# A minibinder for a flavodoxin-like protein from Tetrapisispora blattae

The target is a flavodoxin-like fold domain-containing protein from the yeast Tetrapisispora blattae.

Target sequence, possibly a single domain: MKKKKNQANVTNKMTNSSLTSQSKNALIVLAHPESHSLNHSLMEATVKDLKSKGYQVKVSDLYAMNWDAFVKRSDFKNVTEVQAVSMLEASGRAYTEKALTEDVMEEQAKIEWADLIIFQFPLWWYSMPAILKGWFDRVFSNGFAYGFGFPRDDDIFSKKKALIMVTIGAEEKRFSRKDAYCSTDVLL

Starting 67-residue minibinder: MSKSYKGLSSAEISLIALEKALAMMEKDDDETLEEEGFSITKKIDENGGKIAMLILYEDEKLEEKEQ

Computed backbone of the complex, before any changes:
Amino acid sequence: MKKKKNQANVTNKMTNSSLTSQSKNALIVLAHPESHSLNHSLMEATVKDLKSKGYQVKVSDLYAMNWDAFVKRSDFKNVTEVQAVSMLEASGRAYTEKALTEDVMEEQAKIEWADLIIFQFPLWWYSMPAILKGWFDRVFSNGFAYGFGFPRDDDIFSKKKALIMVTIGAEEKRFSRKDAYCSTDVLL
Amino acid sequence: MSKSYKGLSSAEISLIALEKALAMMEKDDDETLEEEGFSITKKIDENGGKIAMLILYEDEKLEEKEQ
């Protein structure tokens, strides 16, 4: 049975005029430490190009933000020191109770806002930079991106487009015998 | 087959690749495109979400020596 809720039908009626206009929101998550790098230049060029096409664009420049890449118990503000909890349960409860840290909740809001998410990074050791992996670890919490109730009833992830823009440098090509590949199927 | 982008900078080639990736993401199929300087693999998951991987080969010496 195709799931059709009264709330969805009422929302469609109330927002018909807004449904005829296209929302174009793009989030770029950039992971490169050098502001003069090709990756940074590509991010800037991508921003300009998307804006010329009518997109509103937000950028999470992880190195410039000094993104804290490590999951910590303090990420879950509703967990007391007297209880040992699984990280899965702690992250899910913190998400539901809006008790994640502000930096994580801000990134989650950018993801919810975006129709297109672009990840811009160099291939380091056949993978993404550690700071970007840490962004996934902290931001894609239980309840938000996986776990109980996933896929989400509001269907926001099934409508998104993801573009992974990986650069491979000349030096890295000399050491690698395989095409660079970073699978995001597990992360999204 | 593969297109050649002689005379274009790495930035120019990368923008061409971006435009092609965005166009591919409007389609409801899986598609792979391999061209000089980049490759794009676009996939539709079971829920209808669209994911594309764009691999850009950074070769500063070759891209900067167009003359």

The site centers on a target strand running from K161 to G169, which pairs with the binder's strand 3. Beside it, a target helix bearing L38, L42, D49 and K53 faces the binder's helix 1. All structures and effects described here come from computation, and none has been measured.

Each variant is compared with the running best, initially the starting design. Replacements always refer to the binder.

## Helix 1 and the pairing strand

Q: What do S14E and E26R, both in helix 1, do?

A: The variant is predicted to bind worse. E14 keeps the serine's contact with target L42, adds packing on target M165 and hydrogen-bonds to target T46. However, R26 gives up the glutamate's salt bridge to target K161. Putting a positive charge near that lysine may outweigh the gains.

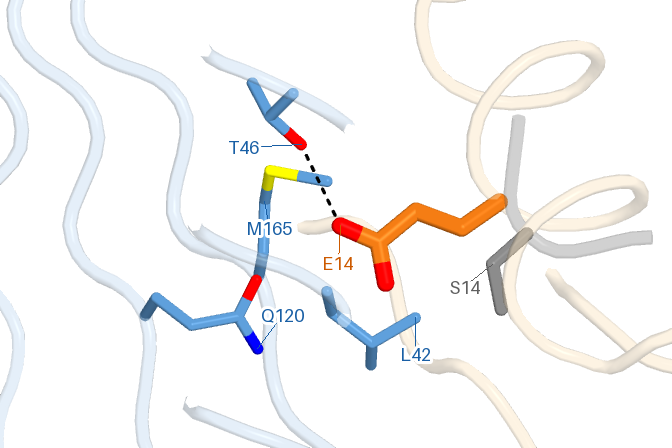
S14E with target L42, T46 and M165; in close-ups the old side chain is gray, the new one orange and target residues blue. In every panel, a dashed line is a polar contact in that particular model; the discussion ignores those that don't recur across predictions.

Q: How does K43H in strand 2 fare with L54R and L56M in strand 3?

A: This combination is predicted to weaken binding greatly. The leucines packed on target M165 and T167 and formed backbone hydrogen bonds along the target strand. Those bonds disappear as the binder shifts, and H43 loses the salt bridge to target D185. A charged arginine probably suits this largely nonpolar stretch poorly.

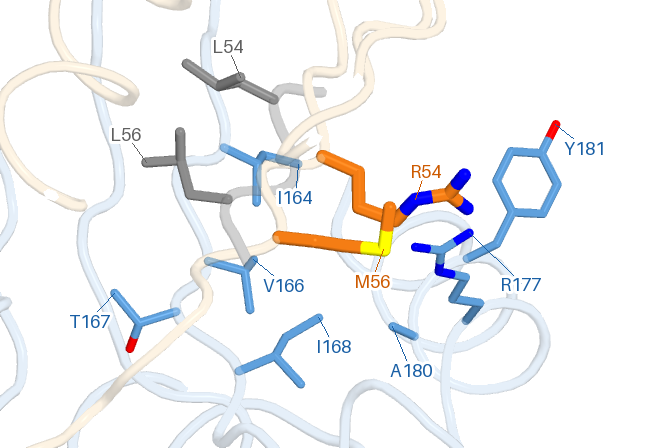
L54R and L56M with target I164, V166, T167 and I168.

Q: What about G48A and E58P, at opposite ends of strand 3?

A: The calculation disfavors them. A48, like the glycine, only grazes the target. P58 still packs on target L38, but the backbone hydrogen bonds to target I168 and A170 vanish and the binder moves. Proline has no backbone NH to donate, which may undo the pairing here.

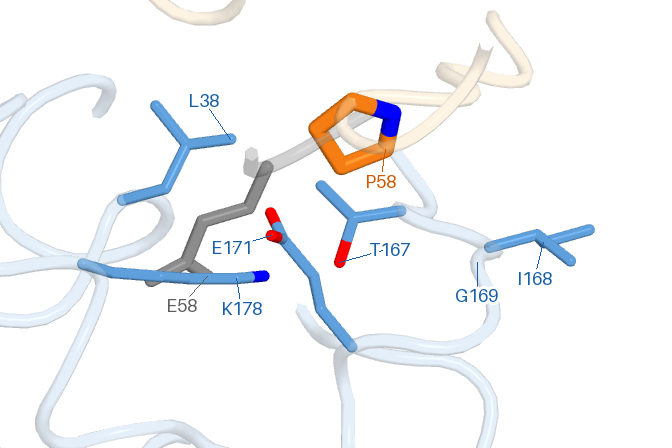
E58P with target L38, T167, I168 and G169.

Q: What follows from E19R in helix 1 with I51V and A52E in strand 3?

A: The set is predicted to be neutral. Replacing E19 removes both a salt bridge to target K53 and a like-charge encounter with target D49, which may cancel out. The smaller V51 loosens its contact with target A162, while E52 preserves the backbone pairing and adds packing on target L163.

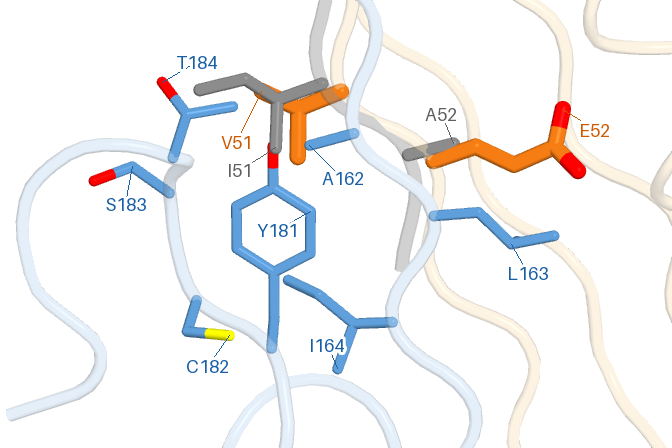
A52E and I51V with target A162, L163 and I164.

Q: How do S10R, L15F and L22I affect helix 1?

A: Predicted binding is about the same. R10 adds a hydrogen bond to the backbone of target I168. F15 lies on target S41, L42 and A45 instead of A45 and D49, and I22 trades target L116 for D49 and L50. Binder E19 and E26 lose their salt bridges, so gains and losses may balance.

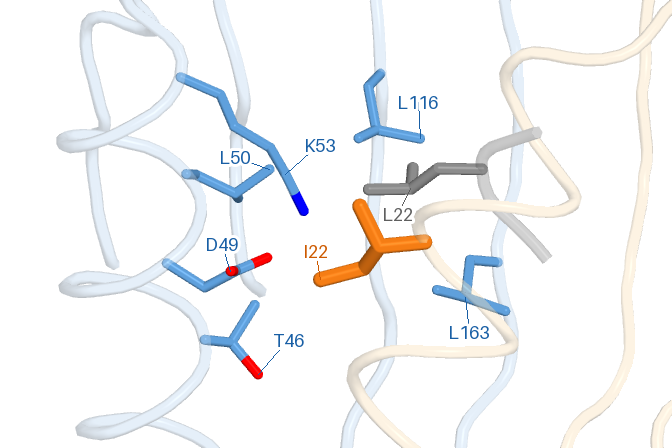
L22I with target D49, L50 and L116.

## The area around target K161

Q: What happens with M25I in helix 1 and G49M in strand 3?

A: The variant is expected to be a stronger binder and becomes the running best. M25 packed on target K161, whereas I25 also covers A162 and L163. M49 packs on target K160, which glycine hardly reached, and binder E34 and S39 gain polar contacts with target R177. Fuller nonpolar packing plausibly helps, though neither replacement can be credited alone.

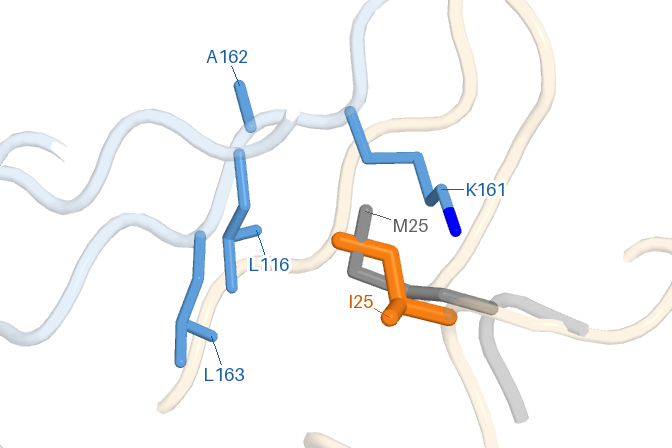
M25I with target K161, A162 and L163.

Q: What comes of E26Q in helix 1, N47F in a loop and D59I in helix 2?

A: The calculation strongly disfavors them, and the binder can no longer be placed reliably. Glutamine cannot form the salt bridge E26 had with target K161, and the other replacements put hydrophobic groups at the fringe of the interface. Without a dependable structure, the cause stays unclear.

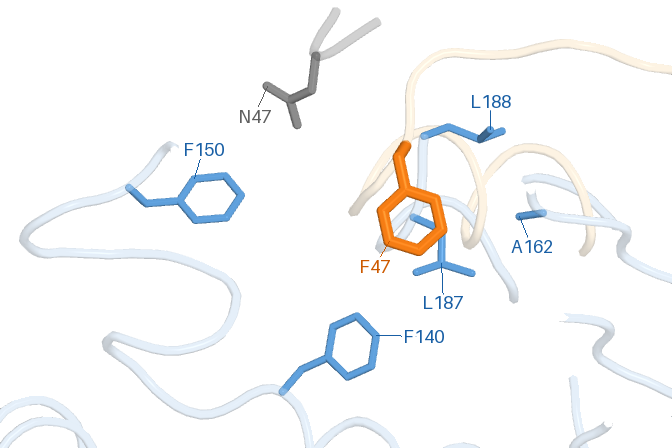
N47F, with the variant laid onto the earlier design's pose, near target F150, L187 and L188.

Q: What do K50P in strand 3 and E64R in helix 2 do?

A: They are predicted to be neutral. P50 retains the backbone hydrogen bond to target A162, presumably through its carbonyl oxygen, which proline can still offer. It also packs on target K161. Position 64 has no lasting target contact before or after.

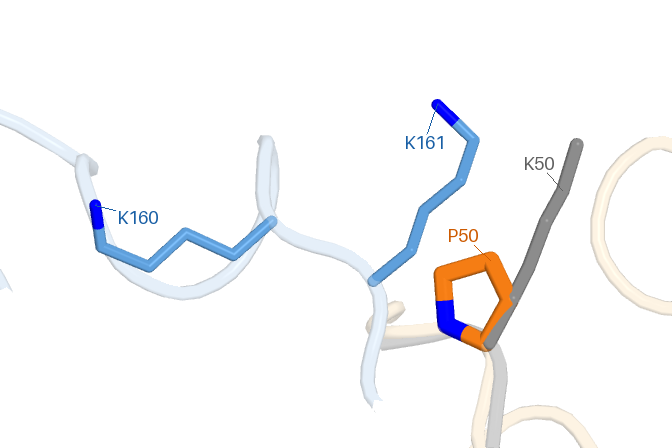
K50P with target K160 and K161.

Q: And G48H with I51L, both in strand 3?

A: This variant is expected to be a weaker binder. H48 brushes target S158 as glycine did, and L51 packs on target A162 and L188 as isoleucine did. Contacts elsewhere, with target L42 and R177, are lost. The local contacts do not explain the result, although position 48 may need glycine's flexibility.

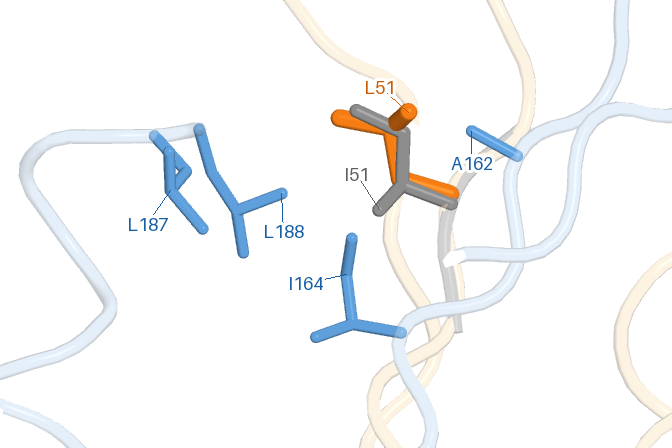
I51L with target A162, I164 and L188.

## Strand 3 and its flanking contacts

Q: How does E19N in helix 1 fare with M53L and E58T in strand 3?

A: Little change in binding is predicted. N19 turns the salt bridge to target K53 into a hydrogen bond and removes the like charge near target D49. L53 keeps target I164 and Y181 but loses A180 and T184. T58 still packs on target L38 and bonds to the backbone of target I168, adding A170.

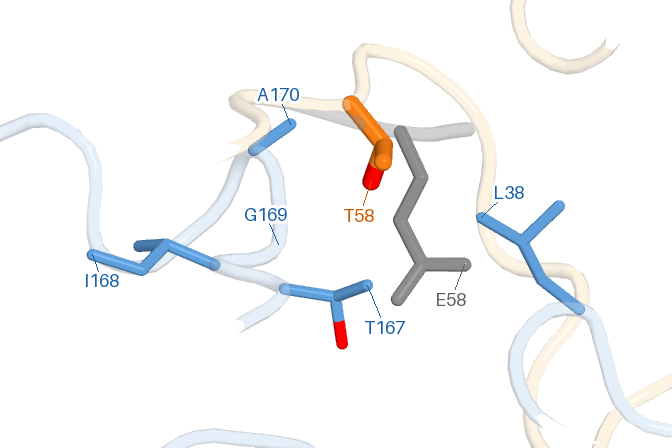
E58T with target L38, I168 and A170.

Q: What about T32Q, T41Q and A52Y, in strands 1, 2 and 3 respectively?

A: Together they are predicted to be neutral. Position 32 stays clear of the target, and Q41 loses the threonine's packing on target Y181. Y52 keeps its backbone hydrogen bonds to target A162 and I164. Since glutamate was also tolerated, position 52 seems to work mainly through its backbone.

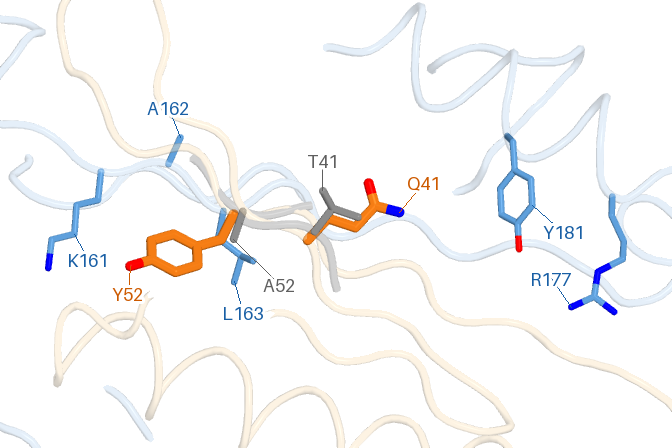
A52Y and T41Q with target A162, L163 and Y181.

Q: What results from L22A in helix 1 and D45E in strand 2?

A: The variant is predicted to bind far worse. L22 packed on target L50, which alanine is too short to reach, while E45 loses only a glancing contact with target L188. Because the earlier I22 variant held up, a need for nonpolar bulk at position 22 is the likelier explanation.

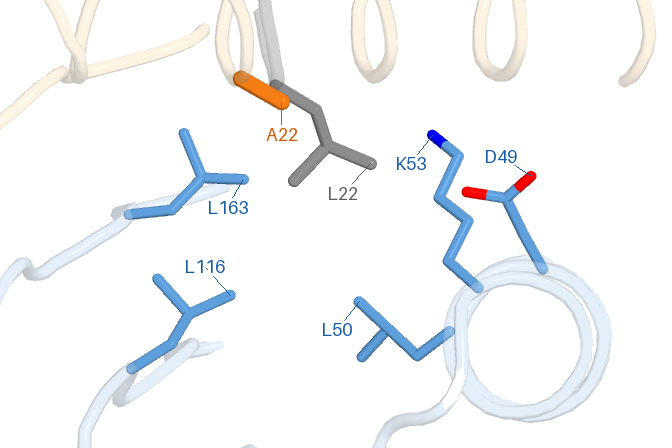
L22A with target L50, K53 and L116.

Q: What do A11K and I25F in helix 1 do alongside E58V in strand 3?

A: They are predicted to be beneficial and join the running best. Unlike alanine, K11 reaches the target, hydrogen-bonding to its S41 and packing on its A45. F25 keeps target K161 and L163 but releases A162. V58 retains target L38 and the backbone bond to I168, and packs on T167 instead of G169. Lysine's reach and valine's preference for strands may both contribute.

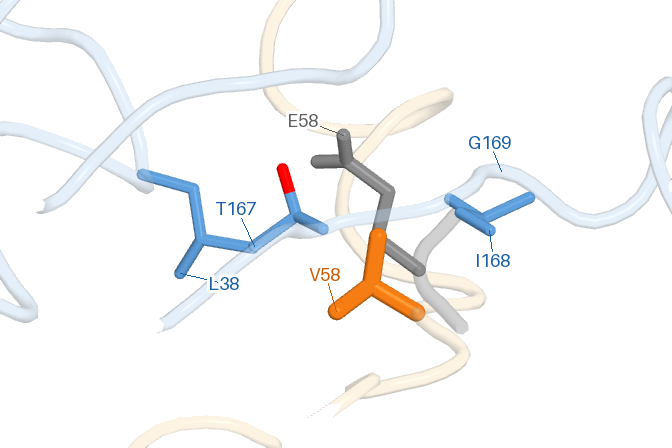
E58V with target L38, T167 and I168.

## The ends of strand 3 and helix 1

Q: How do M49I in strand 3 and L62K in helix 2 fare?

A: The calculation finds no real difference. M49 now packs on target F157 and K160, and isoleucine keeps F157, apparently enough for this nonpolar contact. Neither leucine nor lysine at position 62 engages the target steadily.

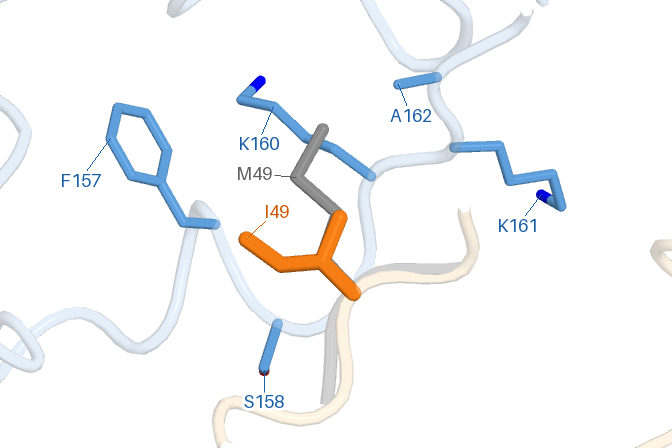
M49I with target F157 and K160.

Q: What if M49I comes with L56D in strand 3 and E60Q in helix 2?

A: Binding is predicted to weaken sharply. D56 forms a salt bridge with target R177 but loses the leucine's packing on target T167 and backbone bonds to V166 and I168. The binder shifts, with I49 now bonding to the backbone of target A162. As M49I was just tolerated and position 60 makes no steady contact, the aspartate is the main suspect.

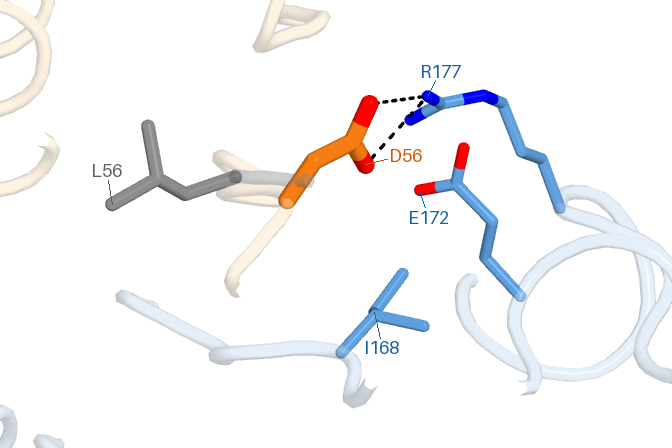
L56D, with the old binder laid onto the new pose, near target I168, E172 and R177.

Q: What do E19Y and F25Q do in helix 1?

A: The pair is predicted to be deleterious. Y19 loses the salt bridge to target K53, although earlier variants tolerated that loss. Q25 still packs on target K161 and L163 and adds a hydrogen bond to the backbone of target A162. That bond may not repay placing a polar amide where a hydrophobic ring sat.

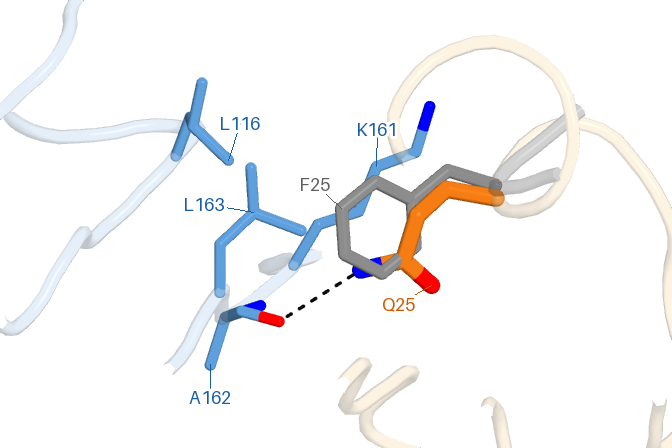
F25Q with target K161, A162 and L163.

Q: How do G48I, M49S and L56N affect strand 3?

A: The variant is expected to be a much weaker binder. In a shifted arrangement, I48 gains packing on target K160, K161 and A162, while S49 exchanges target F157 and K160 for packing and a hydrogen bond at S158. N56 keeps the leucine's contacts, so these do not explain the drop. Still, every variant replacing G48 or L56 is disfavored, always alongside other replacements.

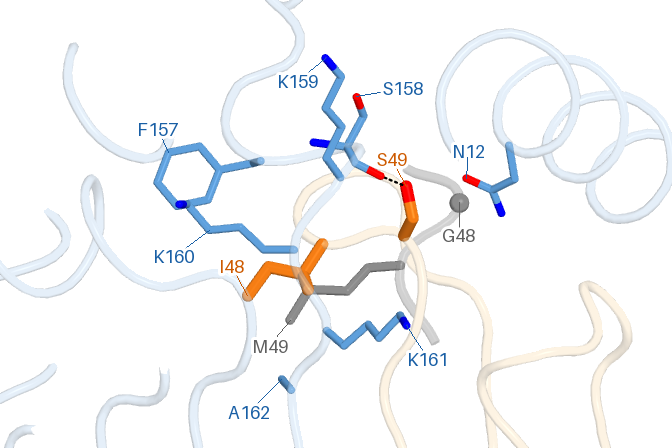
M49S and G48I with target F157, S158, K160 and K161.

## The whole interface

The best design carries A11K, M25F (by way of isoleucine), G49M and E58V. It is predicted to bind far better than the starting design, with a confidently modelled interface.

Final sequence: MSKSYKGLSSKEISLIALEKALAMFEKDDDETLEEEGFSITKKIDENGMKIAMLILYVDEKLEEKEQ

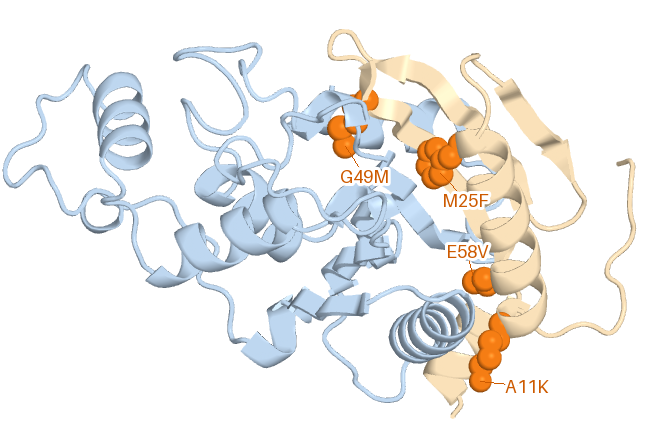
The final complex, with the target pale blue, the binder pale orange and side chains that differ from the start as orange spheres.

The predictions favor unbroken backbone pairing between binder positions 50 to 58 and target A162 to I168. Along this strand they favor leucines at 54 and 56, nonpolar side chains at 49, 51 and 53, an uncharged, branched residue such as valine at 58, and glycine at 48. Position 52 accepts varied side chains.

On binder helix 1, they favor nonpolar bulk at 22 and 25, the latter against target K161 and L163. A lysine at 11 can reach target S41, while position 19 is fairly permissive.

The calculation argues against charges at binder positions 54 and 56, proline at 58, a small residue at 22 and a polar one at 25. Keeping E26 also looks prudent, since both variants replacing it are disfavored. Most of these preferences are inferred from combined replacements, and they suggest that a new hydrogen bond or salt bridge seldom makes up for lost pairing or packing.